Designing a nanobody against a Microbacteriaceae glucokinase

The target is annotated as a glucokinase from Microbacteriaceae, and this sequence may be a single domain of it: MASVAILVNGLPGSGKSSLARQLGGILGAPVLAKDALKESFGELLPDGDSARLGGIAMDTLWRLAAETEGGVIVDAVLDRSRDLEFARRGLEVAGSPRTVELWCEVPVEVARERFAARQPSRAGVHRDWDAAFEAFQPLALGPVVRVDTSGPVEFEALVLELGSHFL

The site spans two helical stretches (target residues 25–27 and 155–166), with neighbouring strands and loops.

The starting nanobody is: QVQLVESGGGLVQAGGSLRLSCAASGRTSRVKIAGWFRQAPGKEREFVAVVVLNSGITDYAHSVKGRFTISRDNAKNTVYLQMNSLKPEDTAVYYCAVAYGLARRDEFNYWGQGTQVTVSS

All structures here, and every gain, loss or tie, come from computation rather than measurement. Numbering runs sequentially along each chain. Each candidate makes substitutions in the template, the best nanobody so far, and is compared with it.

1. What does Val31→Ile/Val52→Ile/Gly101→Phe do to the starting design? Result: predicted affinity increases, and this candidate becomes the template. In CDR3, Gly101 only grazes target Gly71, whereas Phe101 lies against target Val4, Ile6, Leu27, Ala29, Gly70 and Gly71. Covering this hydrophobic patch probably explains the gain, though no substitution is isolated. CDR2 position 52 still meets target Leu27, and CDR1 position 31 makes no lasting contact either way.

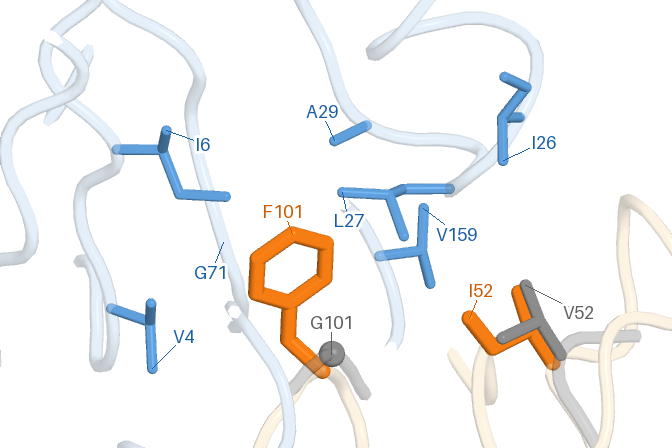
Gly101→Phe and Val52→Ile near target Val4, Ile6 and Leu27, with old side chains gray, new ones orange and target residues blue. In every panel, a dashed line is a polar contact in that particular model; a bond that most other predictions lack is treated as absent in the text.

2. How does Ile57→Val/Phe101→Leu/Arg104→Tyr fare? Result: the modelled interaction gets much weaker. In the template, Ile57 touches target Glu156 and Val159, Phe101 covers its patch, and Arg104 meets target Arg98 and Phe166. The candidate cannot be placed reliably, so blaming the smaller side chains at 57 and 101 is only a guess.

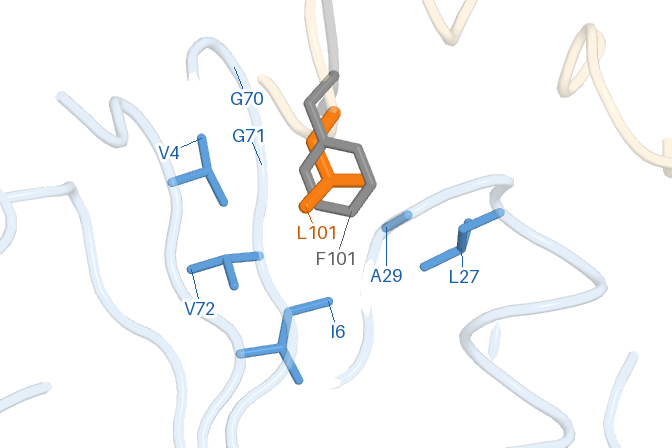
Phe101→Leu beside target Val4, Ile6, Leu27 and Ala29.

3. What follows from Ile52→Trp/Asp59→Arg/Phe101→Asp? Result: predicted affinity decreases sharply, again with no trustworthy binding geometry. The replaced residues all touch nonpolar surface, including target Leu27 and Leu160. Burying a carboxylate in place of Phe101 should be costly, but the bulky Trp52 or charged Arg59 could also contribute.

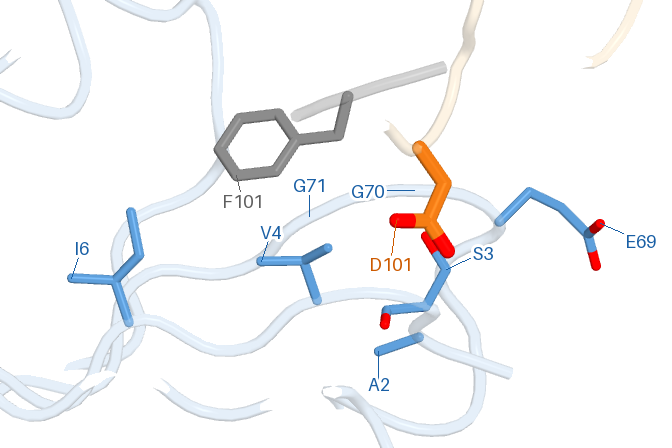
Phe101→Asp, laid onto the template's pose, near target Val4, Ile6 and Glu69.

4. What is the effect of Asn54→Leu/Arg104→Thr? Result: the modelled interaction weakens greatly. Leucine's side chain cannot make Asn54's hydrogen bond to the backbone of target Gly25. Binder Ser55 also loses its bond to target Ile26, and binder Arg30 its packing against target Glu69. Thr104 keeps arginine's contacts while removing a positive charge beside target Arg98, so the damage more likely arises in CDR2.

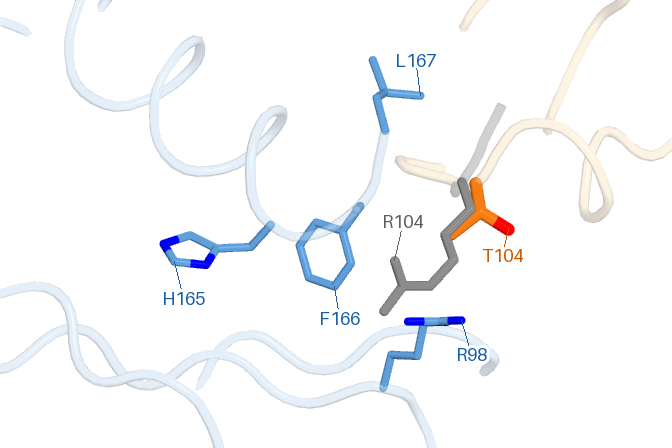
Arg104→Thr next to target Arg98 and Phe166.

5. How does Phe101→Tyr/Ala103→Leu compare? Result: predicted affinity falls steeply. Tyr101 leaves the hydrophobic patch for target Ser3, while Leu103 reaches target Val159, Leu162 and Gly163. Binder Leu102 gains target Leu27, but Arg104 loses its backbone bond to target Phe166, and Phe108 its contact with target Leu167. Either the hydroxyl or the larger residue 103 may be displacing CDR3.

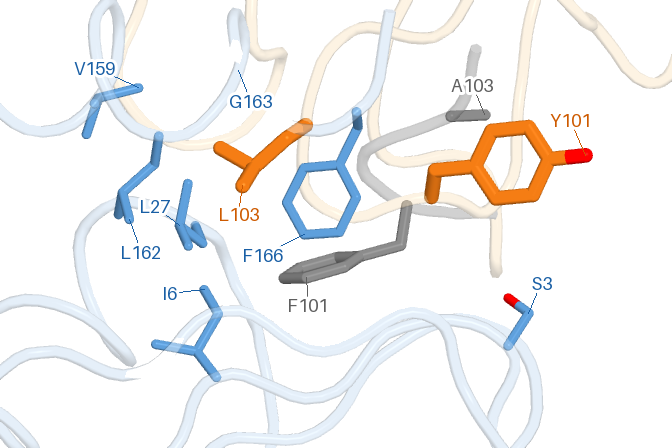
Phe101→Tyr and Ala103→Leu with target Ser3, Ile6, Val159 and Leu162.

6. What does Tyr100→Phe do? Result: predicted affinity is essentially unchanged, and the template stays. Tyr100 rests against target Glu69, whereas Phe100 only brushes target Gly70 and Gly71. The hydroxyl and its ring's contact with the glutamate appear to matter little.

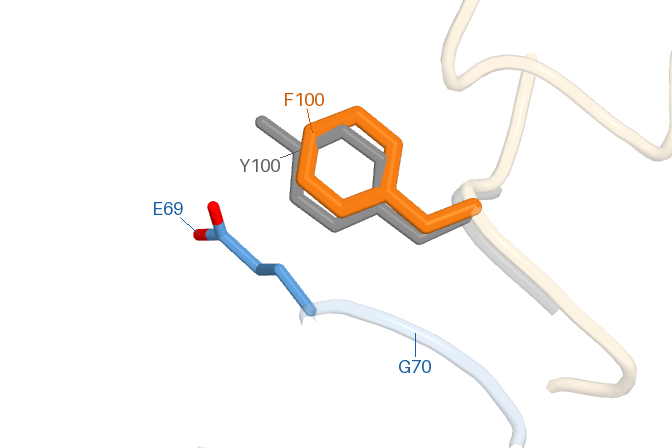
Tyr100→Phe near target Glu69 and Gly70.

7. What comes of Lys32→His/Phe101→Ser/Phe108→Trp? Result: the modelled interaction is far weaker. His32 touches target Leu27 and Gly28 but lacks lysine's hydrogen bond to the Gly28 backbone. Ser101 hardly reaches the hydrophobic patch, Trp108 only skims target Leu167, and binder Arg30, Asn54 and Ser55 each lose an interaction. Uncovering the patch is a plausible cause among several.

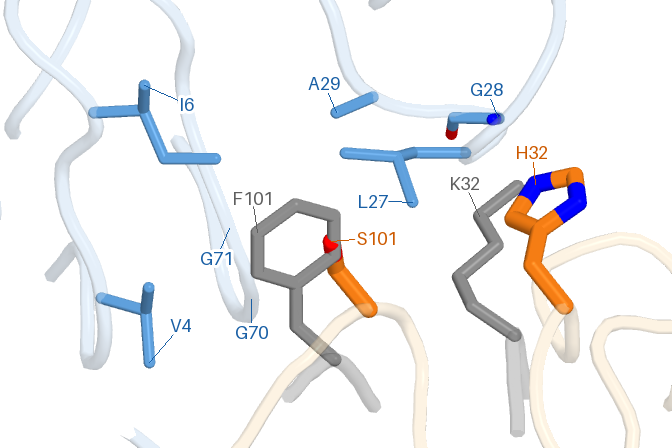
Phe101→Ser and Lys32→His near target Ile6, Leu27 and Gly28.

8. How does Asn54→Ala/Phe101→Gly/Leu102→Phe perform? Result: predicted affinity decreases greatly. The nanobody shifts on the target, Ala54 lacks the hydrogen bond to target Gly25, and Gly101 leaves the patch nearly bare. Phe102 adds target Leu27 and Gly163 to leucine's contacts with Leu162 and Phe166, but its own effect cannot be separated from those losses.

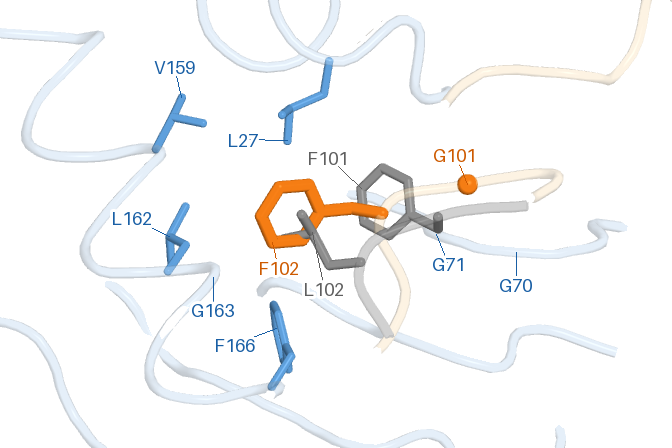
Leu102→Phe and Phe101→Gly with target Leu27, Gly71, Leu162 and Phe166.

9. What happens with Ala103→Ser? Result: the modelled interaction holds about steady, so the template is kept. Both small residues make only glancing contact around target Phe166 and Leu167, and the added hydroxyl finds no evident partner.

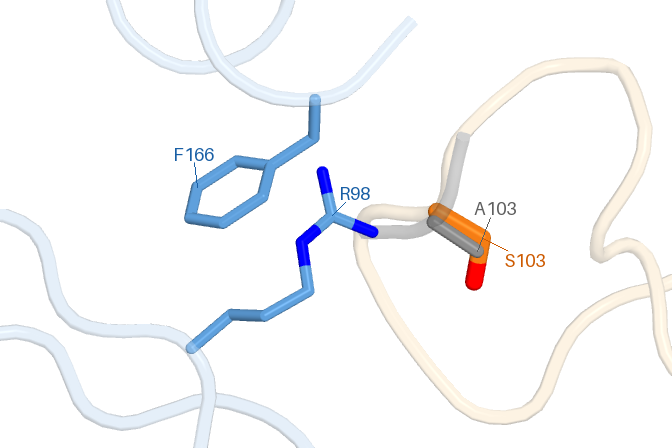
Ala103→Ser near target Arg98 and Phe166.

10. What does Phe101→Gln/Leu102→Trp bring? Result: predicted affinity decreases. Gln101 hydrogen-bonds to target Ser3 and keeps Val4, Gly70 and Gly71, but gives up Ile6, Leu27 and Ala29. Trp102 retains target Phe166 and trades Leu162 for Val159, Gly163 and Leu167. These additions apparently fail to repay the lost hydrophobic burial.

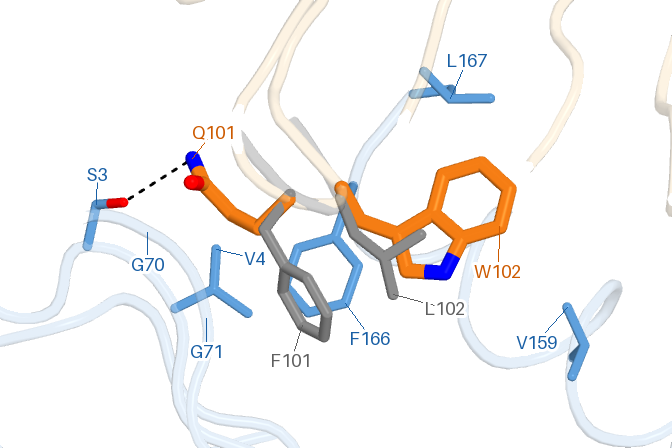
Phe101→Gln and Leu102→Trp with target Ser3, Val4, Val159 and Phe166.

11. How does Ser55→Glu/Ala103→Trp turn out? Result: the modelled interaction gets much weaker, and no dependable pose emerges. Ser55's hydroxyl suits the backbone of target Ile26, where a long, charged glutamate may not. Tryptophan could also crowd position 103, though neither explanation can be checked against contacts.

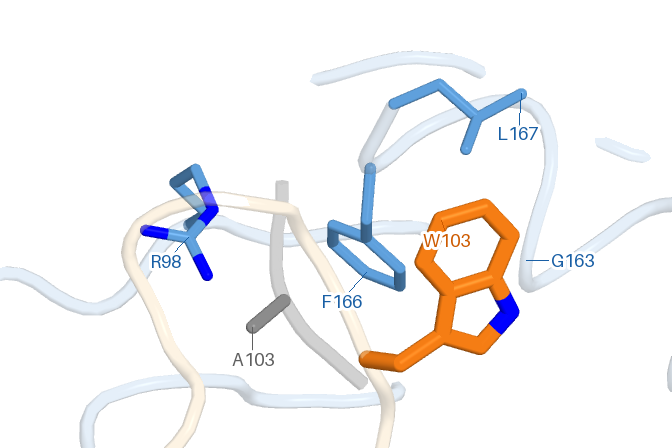
Ala103→Trp beside target Arg98, Phe166 and Leu167.

12. What is the outcome of Asp59→Ile/Arg105→Phe? Result: the modelled interaction gets stronger, making this the new template. Ile59 keeps aspartate's contact with target Leu160 and adds Leu167. Phe105 rests against Leu167 where arginine hydrogen-bonded to its backbone. Matching these leucines with nonpolar side chains seems to outweigh losing that bond and binder Arg30's packing against target Glu69. The credit belongs to the pair.

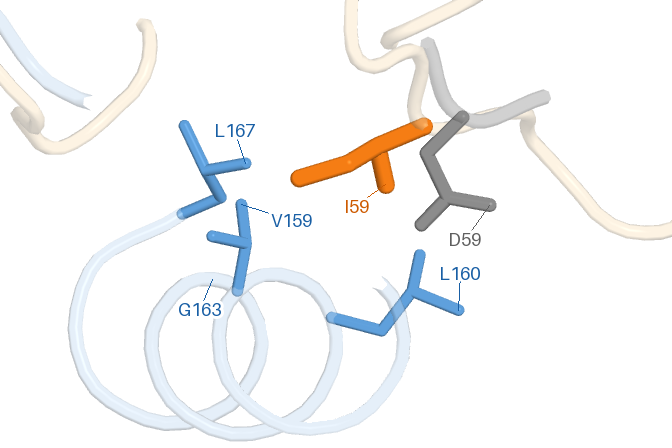
Asp59→Ile near target Leu160 and Leu167.

13. What does Leu102→Phe do alone? Result: predicted affinity increases, and the substitution is carried forward. Leu102 in this template touches only target Phe166, while the broader ring also reaches Leu27, Leu162, Gly163 and Leu167, bridging both helical stretches. Binder Arg30 regains its packing against target Glu69. Candidate 8's loss therefore probably came from its other substitutions.

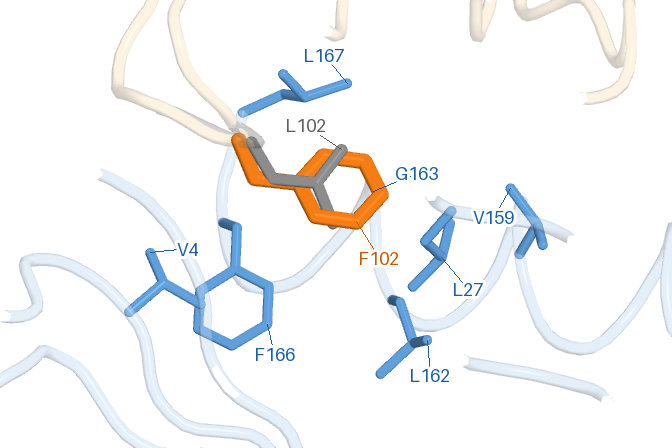
Leu102→Phe among target Leu27, Leu162, Gly163, Phe166 and Leu167.

14. How does Arg30→Lys/Ile52→Val fare? Result: predicted affinity stays about level, and the template is retained. In CDR1, Lys30 preserves the salt bridge to target Glu69 with less packing. Val52 keeps target Leu27 but no longer reaches Val159, and binder Phe102 loses target Leu162. The charge pair and the remaining hydrophobic contacts seem sufficient.

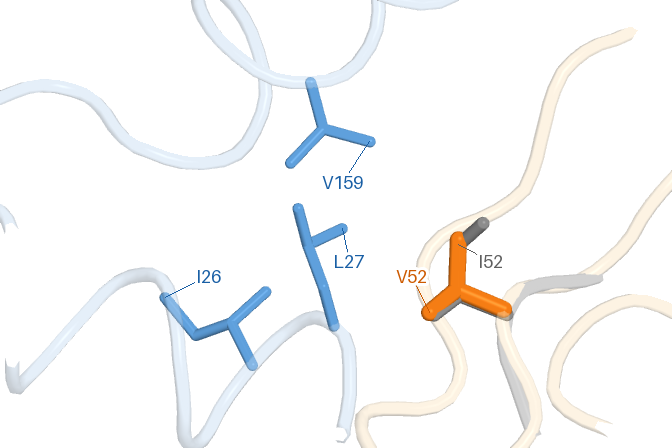
Ile52→Val near target Ile26, Leu27 and Val159.

15. What follows from Ser55→Thr/Phe102→Ile? Result: the modelled interaction becomes much weaker. Thr55 touches target Ile26 without serine's hydrogen bond, and Ile102 keeps only target Phe166 and Leu167. Binder Phe47 and Val50 gain target Leu167, but Ile52 loses target Val159 and Asn54 its packing against target Gly28. Either branched side chain may fit poorly.

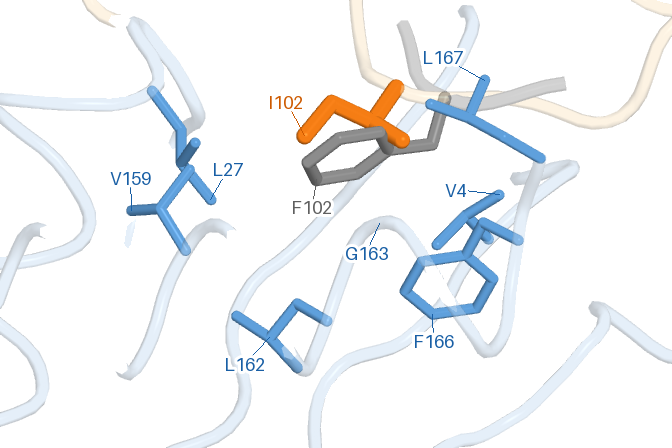
Phe102→Ile with target Leu27, Leu162, Phe166 and Leu167.

Candidate 13 is the best overall, with a confidently modelled interface and far higher predicted affinity than the start. It carries Val31→Ile/Val52→Ile/Asp59→Ile/Gly101→Phe/Leu102→Phe/Arg105→Phe: QVQLVESGGGLVQAGGSLRLSCAASGRTSRIKIAGWFRQAPGKEREFVAVVILNSGITIYAHSVKGRFTISRDNAKNTVYLQMNSLKPEDTAVYYCAVAYFFARFDEFNYWGQGTQVTVSS

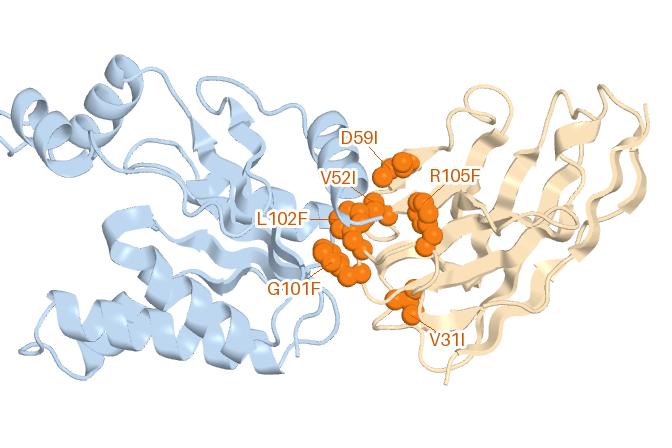
The final complex, with the target pale blue, the nanobody pale orange and side chains that differ from the start as orange spheres.

The predictions favor a hydrophobic core built on two CDR3 phenylalanines. Phe101 covers the patch around target Val4, Ile6 and Leu27, and Phe102 spans from Leu27 to Leu162, Phe166 and Leu167. Only the gain at 102 is isolated, but every candidate replacing Phe101 fares worse. Around this core, the best design places isoleucines at 52, 57 and 59 against target Leu27, Val159 and Leu160, and Phe108 against Leu167. Phe105 arrives with a gain but has no clear contact in the final model.

At the rim, the predictions favor keeping Asn54 and Ser55 for hydrogen bonds to the backbone of target Gly25 and Ile26, and a positive residue at 30 facing target Glu69. Binder Phe100, Ser103 and the Lys30/Val52 pair are tolerated. The changes to avoid, all judged from combined substitutions, are smaller or polar residues at 101, isoleucine at 102, bulk at 103, and replacements that break the CDR2 hydrogen bonds.